User: The target is a DUF1858 domain-containing protein from Bacillota: MSKVLKLNESILELVTRHPEAVDIMAGLGFHDITKPGMLQTAGRFMTLSKGMKLKRIELETVRLAFEQHGFGIIE
The starting antibody Fv is: VH: QVQLVQSGAEVKKPGESLKISCKGSGYTFTRYLIGWVRQKPGKGLEWVGIIWPANSNTRYSPSFQGLVTFSADKSSSTAYLQWSSLQASDTAIYYCARLGNASDPEFRDVWGQGTTVTVSS VL: QSVLTQPPSASGTPGQRVTISCSGGSSNIGDTNVNWYQQLPATAPKLLIYNNNKRPSGVSDRFSGSKSGTSASLAISGLQSVDEADYFCAALDTRDGDILFGGGTKLTVL

The two are predicted to dock like this:
């Protein structure tokens, strides 16, 4: 397994390494990431772990979605 | 080499209009956002907002909404910041920056050299 | 008005370690990562630290960052005269999506 999701990296870092993460995140309810300019501004500062907290999305839901796309998770 | 070159210093009076420029070179202008940052004399940095030159979509910091207007000219690879009526409190250095995106190593931004705007009676 | 608070000045002698603090709140530093910028005299700012503690390539490992709760810290070890600059923290305000900068810290190397 070569794809690794680090929950405490910035969203911008995650998407740089794995562009497919944008669609996975949108499917989980992180819709703002697809709005123009949000990745290059807010995405520098936001992480999945903080986004999950703010949107009240459970870690297991995120883990399942990303594991289905071949990611391993590092908290 | 990627470069942003900003227009020269401006000395204006309150109530006058102003448009300053930021010309990009060495890259595809429409593939990157342009951000604007203000720095008042002796003070820190303030985020002003962004423009997407490909379609001229903009997003302003709430503190600047209605105070400035961004525009871009794709044919000249130039972004603009303008005021319809300057105030003394607009006195500052204004930077443009090409914001790094997912295709850039370490999200490297490229900054212009800044334009000094002085507004005084 | 959301503001990130930094001391206005800091100083040290060559070789010493200096830290610069950045205080915010739960809806900015508490909920997002922190970047640090260096602004050498009469130049544009340069990214120094991103994602709390990561260095871009080309930035000396003498610079390090950390974050705890609603505060962040930049540390500069082995202080050199070329480190004399203004230093700014930055974070996101999650309530309105605005990018916040600290007021800046002027570092003097004695």
Where do they meet?

Reply: With each chain numbered sequentially, the site spans target Glu9 to Thr16 and Pro36 to Leu54. Target Phe45 sits among light-chain side chains, while target Arg44 faces CDR-H3. Structures and binding effects here are a model's plausible guesses, not measurements. Each mutant is compared with the template, the best design so far.

User: What about heavy-chain I50Q and D109F with light-chain K54E?

Reply: Ile50 packs on target Gly37 and Thr41, Asp109 pairs with target Arg44, and Lys54 with target Glu9 and Glu13. Predicted affinity falls sharply, and no reliable pose emerges. Removing one complementary charge and reversing another may contribute.

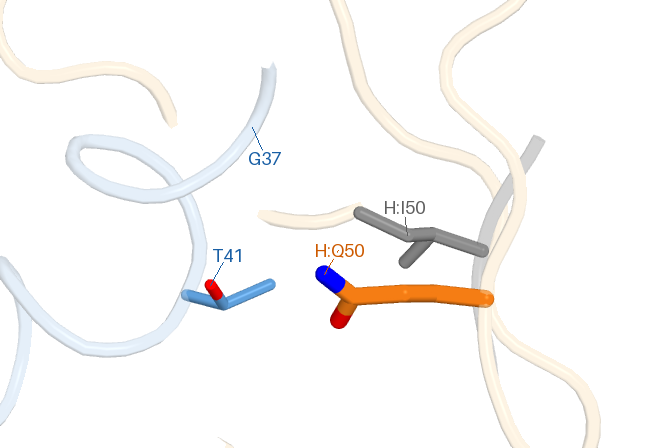
Heavy-chain I50Q overlaid near target Gly37 and Thr41, with old side chains gray, new ones orange and target residues blue. Dashes in these pictures mark polar contacts in a single prediction; the text goes by what most predictions agree on, which may be fewer bonds.

User: Heavy-chain W52Q and N57Q with light-chain G97F?

Reply: Trp52 rests on target Pro36; the other two make no steady contact. This mutant ranks better and becomes the template. Gln57 takes over at Pro36, and Phe97 in CDR-L3 reaches target Asp32, Met38 and Ala42. The ring plausibly covers unused surface, though the swaps share credit.

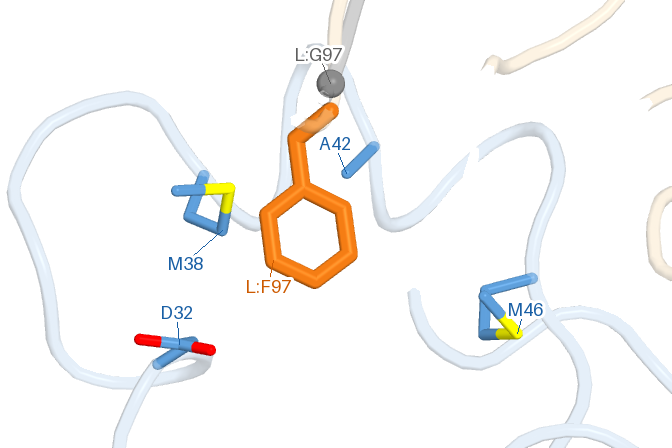
Light-chain G97F beside target Asp32, Met38, Ala42 and Met46.

User: Heavy-chain G100S with light-chain K54R?

Reply: Gly100's backbone hydrogen-bonds to target Arg44, and Lys54 pairs with target Glu13. Predicted affinity is about unchanged, so the template stays. Ser100 also bonds to Arg44, while Arg54 loses the salt bridge, suggesting that bridge is dispensable.

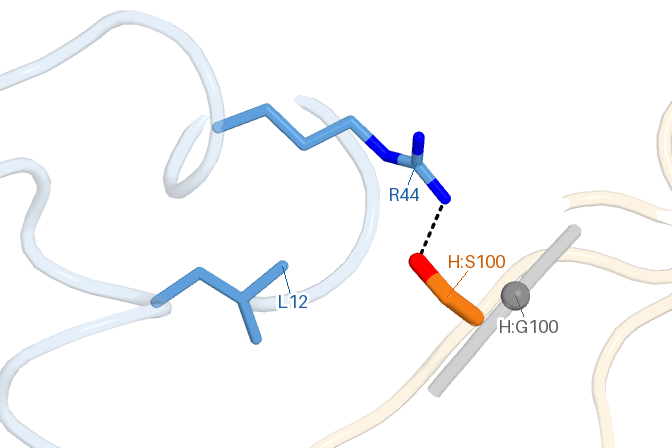
Heavy-chain G100S beside target Leu12 and Arg44.

User: Light-chain A90L and F97H?

Reply: Ala90 touches target Phe45, and Phe97 covers target Asp32, Met38 and Ala42. The pair is expected to hurt badly. Leu90 still meets Phe45, but His97 keeps only Met38, which heavy-chain Arg59 releases. A more polar ring may suit this patch poorly, or leucine may crowd Phe45.

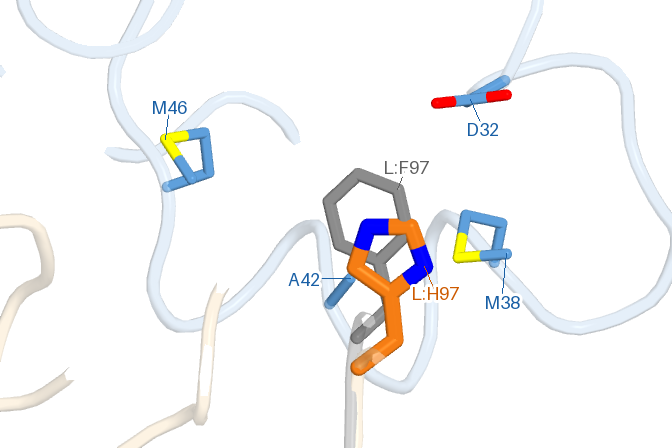
Light-chain F97H beside target Asp32, Met38, Ala42 and Met46.

User: Heavy-chain L33T and Q52R?

Reply: Leu33 in CDR-H1 lies against target Gly37 and Gln40; Gln52 has no steady partner. The mutant ranks level with the template, which stays. Both new residues touch Gln40, but heavy-chain Arg59 loses its bond to target Thr41. Gains and losses may cancel.

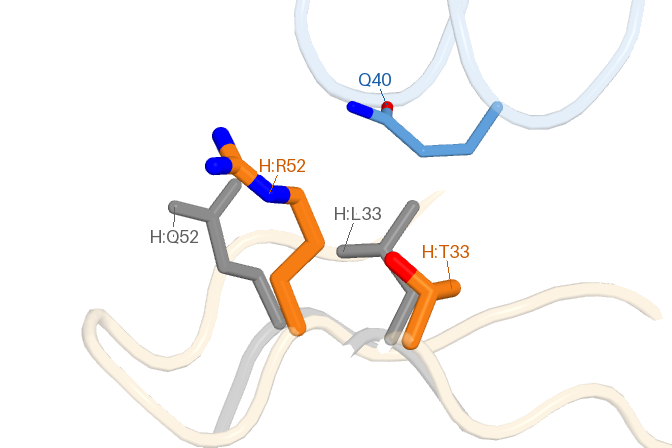
Heavy-chain L33T and Q52R overlaid near target Gln40.

User: Heavy-chain L33F and L99G with light-chain K54T?

Reply: Leu33 touches target Gly37 and Gln40, Leu99 grazes target Gln40, Thr41 and Arg44, and Lys54 pairs with target Glu13. This is expected to be a much weaker binder, and its placement is uncertain. Glycine might loosen CDR-H3, or phenylalanine might crowd the target helix.

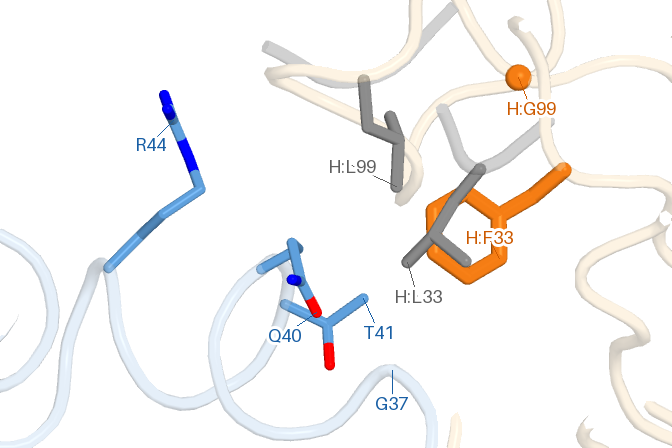
Heavy-chain L33F and L99G near target Gly37, Gln40, Thr41 and Arg44.

User: Heavy-chain D109S with light-chain D31F?

Reply: These aspartates form salt bridges with target Arg44 and Lys53, respectively. Predicted affinity holds steady, and the template stays. Ser109 only brushes Arg44, but heavy-chain Phe107's backbone bonds to it, and Phe31 packs on target Lys53 and Leu54. These contacts may offset the lost charges.

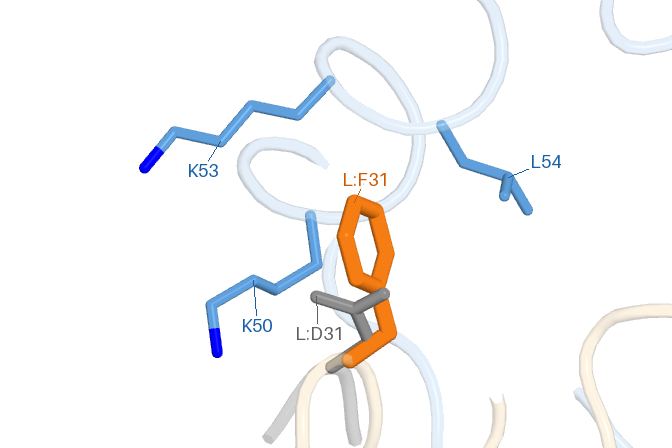
Light-chain D31F beside target Lys50, Lys53 and Leu54.

User: Heavy-chain D109M with light-chain G30T and I99V?

Reply: Asp109 pairs with target Arg44, Gly30's backbone bonds to target Lys50, and Ile99 touches target Thr41 and Phe45. Predicted affinity is lower. Thr30 keeps the bond, but Met109 finds no steady partner and the shorter Val99 misses Thr41. Either loss could matter.

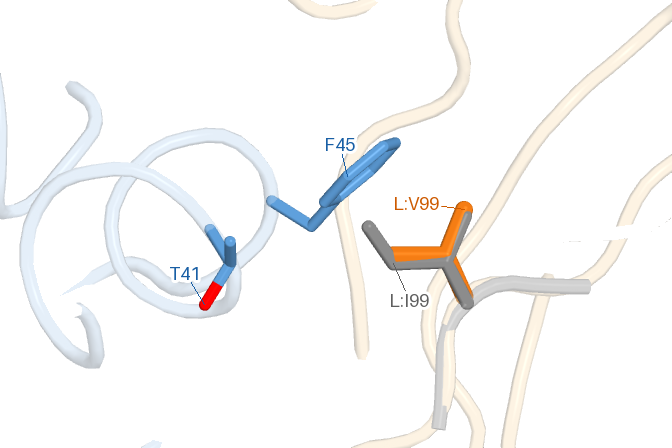
Light-chain I99V beside target Thr41 and Phe45.

User: Heavy-chain L33D with light-chain N33T?

Reply: Leu33 contacts target Gly37 and Gln40, while Asn33 in CDR-L1 packs on target Phe45 and bonds to it backbone to backbone. The swaps are expected to help, giving a new template. Asp33 retains Gln40. Thr33 keeps asparagine's contacts and adds a hydrogen bond to Phe45's backbone, possibly steadying the loop.

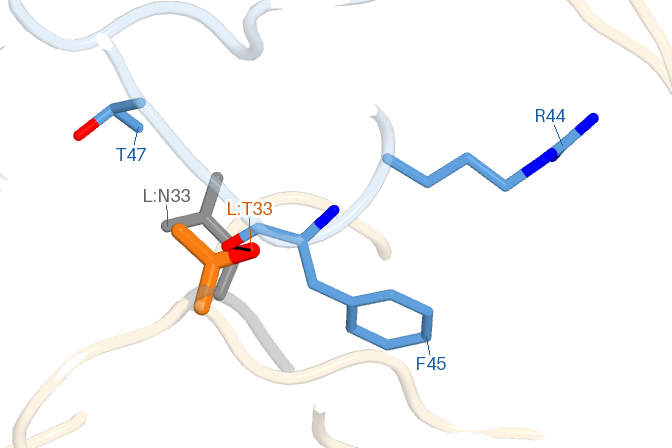
Light-chain N33T beside target Arg44, Phe45 and Thr47.

User: Heavy-chain F107A with light-chain P56L?

Reply: Phe107 in CDR-H3 lies on target Leu12, Glu13 and Thr16; Pro56 has no steady contact. Predicted affinity rises, and both swaps enter the template. Neither new residue steadily touches the target, but heavy-chain Leu99 and Gly100 engage target Gln40, and heavy-chain Arg59 bonds to target Thr41. Removing the ring may let CDR-H3 settle differently.

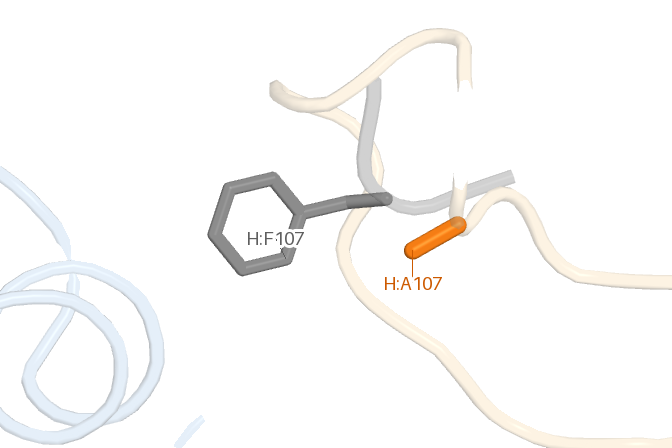
Heavy-chain F107A in overlay, with no target residue close enough to draw.

User: Heavy-chain D109N with light-chain L92D?

Reply: Asp109 pairs with target Arg44, and Leu92 in CDR-L3 packs on target Ala42 and Phe45. The mutant ranks far worse, with no dependable pose. Burying a charge against those nonpolar residues is probably costly, and the lost salt bridge may contribute.

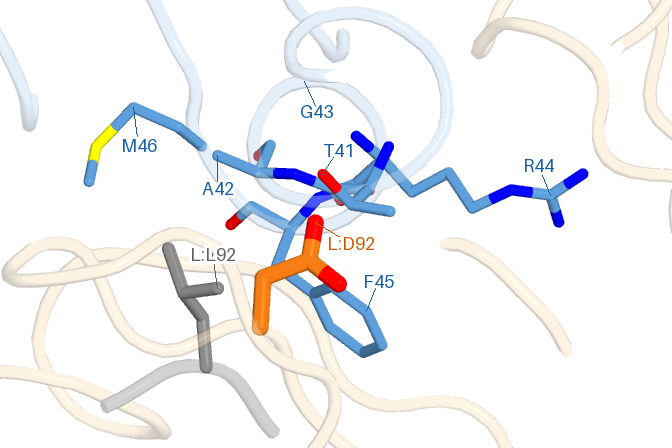
Light-chain L92D overlaid near target Thr41 to Met46.

User: Heavy-chain D109P with light-chain F97Q?

Reply: Asp109 holds target Arg44, while Phe97 now touches target Asp32 and Met38. Predicted affinity is much lower. Pro109 lacks steady contact, Gln97 keeps only Met38, and CDR-H3 loses contacts with target Glu13, Thr16 and Gln40. Proline may distort that loop, and glutamine, like histidine, may be too polar here.

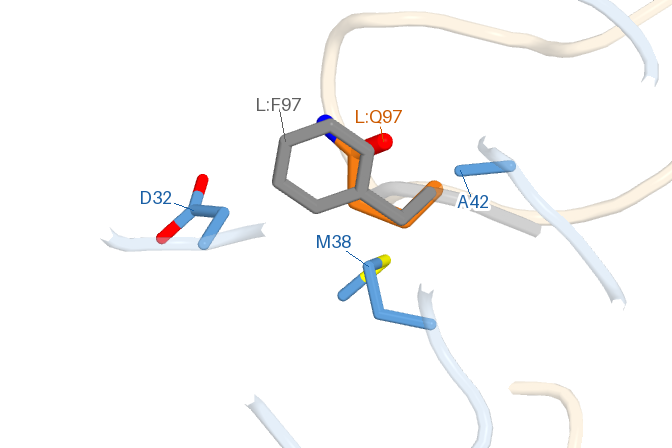
Light-chain F97Q beside target Asp32, Met38 and Ala42.

User: Heavy-chain R59K with light-chain D31N?

Reply: Arg59 in CDR-H2 packs on target Met38 and bonds to target Thr41; Asp31 touches target Leu54. These swaps are expected to hurt. Both keep their packing, but the Thr41 bond disappears, as do CDR-H3 bonds to target Thr16 and Gln40. Lysine may lack arginine's reach.

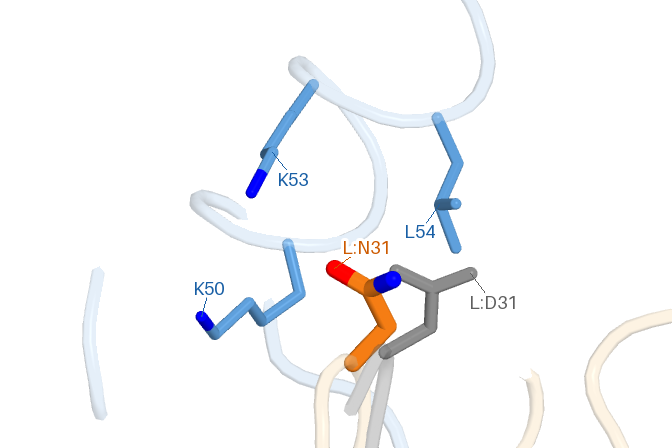
Light-chain D31N beside target Lys50, Lys53 and Leu54.

User: Heavy-chain A102F with light-chain T33L?

Reply: Ala102 has no steady partner, and Thr33 bonds to target Phe45's backbone. This is expected to be a stronger binder and becomes the template. Phe102 packs on target Leu12, Glu13 and Arg44. Leu33 keeps the backbone-to-backbone bond and covers target Ser10, Phe45 and Thr47. Broader packing likely outweighs threonine's lost hydrogen bond.

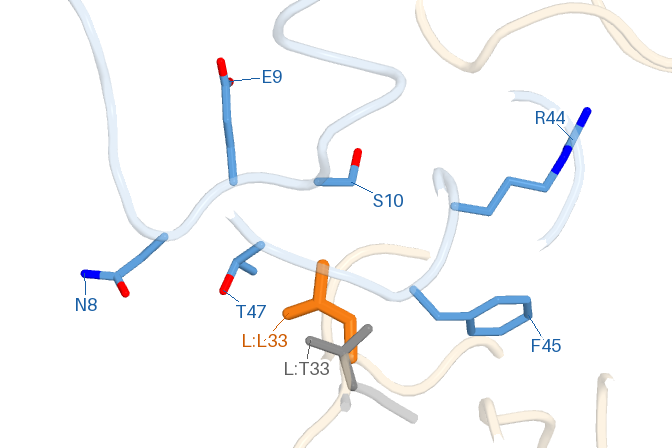
Light-chain T33L beside target Asn8 to Ser10, Arg44, Phe45 and Thr47.

User: Heavy-chain I50T and F102W?

Reply: Ile50 contacts target Gly37 and Thr41, and Phe102 contacts target Leu12, Glu13 and Arg44. The mutant ranks worse. Thr50 only skims Thr41, and Trp102 keeps just Arg44. Threonine may be too small, or tryptophan too bulky.

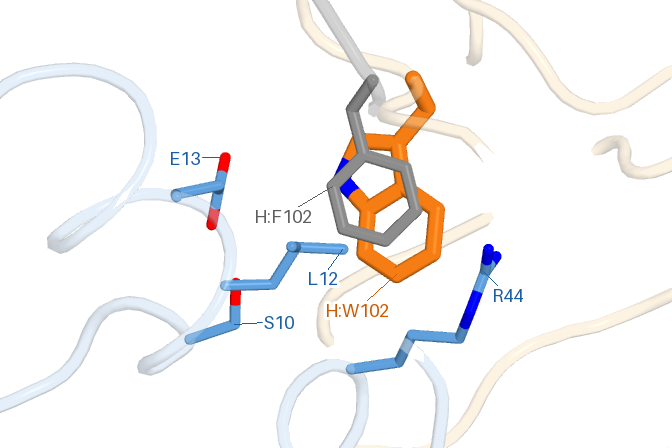
Heavy-chain F102W beside target Ser10, Leu12, Glu13 and Arg44.

User: Heavy-chain I50T and D109Y?

Reply: Ile50 sits on target Gly37 and Thr41, and Asp109 pairs with target Arg44. Predicted affinity falls steeply. Thr50 keeps only Gly37. Tyr109 packs on Arg44 and bonds to target Gln40's backbone, but heavy-chain Gly100 loses its Arg44 bond. The ring may disturb the grip on that arginine.

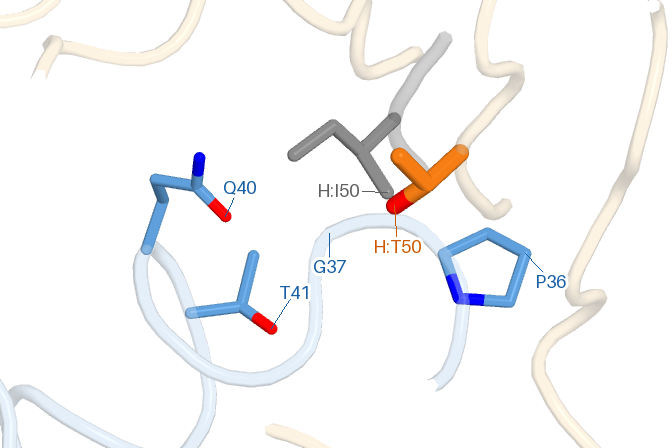
Heavy-chain I50T beside target Pro36, Gly37, Gln40 and Thr41.

User: Which design comes out best?

Reply: The template carrying heavy-chain L33D, W52Q, N57Q, A102F and F107A with light-chain N33L, P56L and G97F. It ranks far better than the start, with a confidently predicted interface: VH: QVQLVQSGAEVKKPGESLKISCKGSGYTFTRYDIGWVRQKPGKGLEWVGIIQPANSQTRYSPSFQGLVTFSADKSSSTAYLQWSSLQASDTAIYYCARLGNFSDPEARDVWGQGTTVTVSS VL: QSVLTQPPSASGTPGQRVTISCSGGSSNIGDTLVNWYQQLPATAPKLLIYNNNKRLSGVSDRFSGSKSGTSASLAISGLQSVDEADYFCAALDTRDFDILFGGGTKLTVL

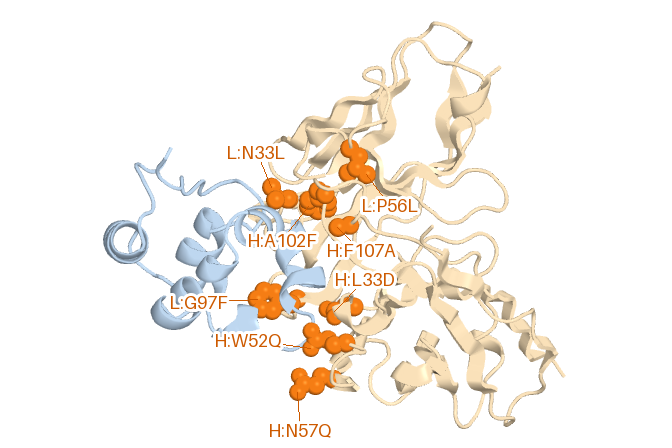
The final complex, target pale blue and binder pale orange, with changed side chains as orange spheres.

User: What does this target want from a binder?

Reply: The predictions favor nonpolar packing around target Phe45 from light-chain Leu33, Ala90, Leu92 and Ile99, plus a backbone bond from position 33. They favor phenylalanine at light-chain 97, against target Met38, and at heavy-chain 102, against target Leu12 and Arg44. Target Thr41 suits heavy-chain Ile50 for packing and Arg59 for hydrogen bonding. Target Arg44 suits heavy-chain Gly100's backbone and Asp109, although a Ser109 mutant holds level.

They disfavor polar replacements at heavy-chain 50 or light-chain 92 and 97, bulk or proline at heavy-chain 109, and an acid at light-chain 54, facing target Glu13. Every swap comes with others, so each preference remains an inference.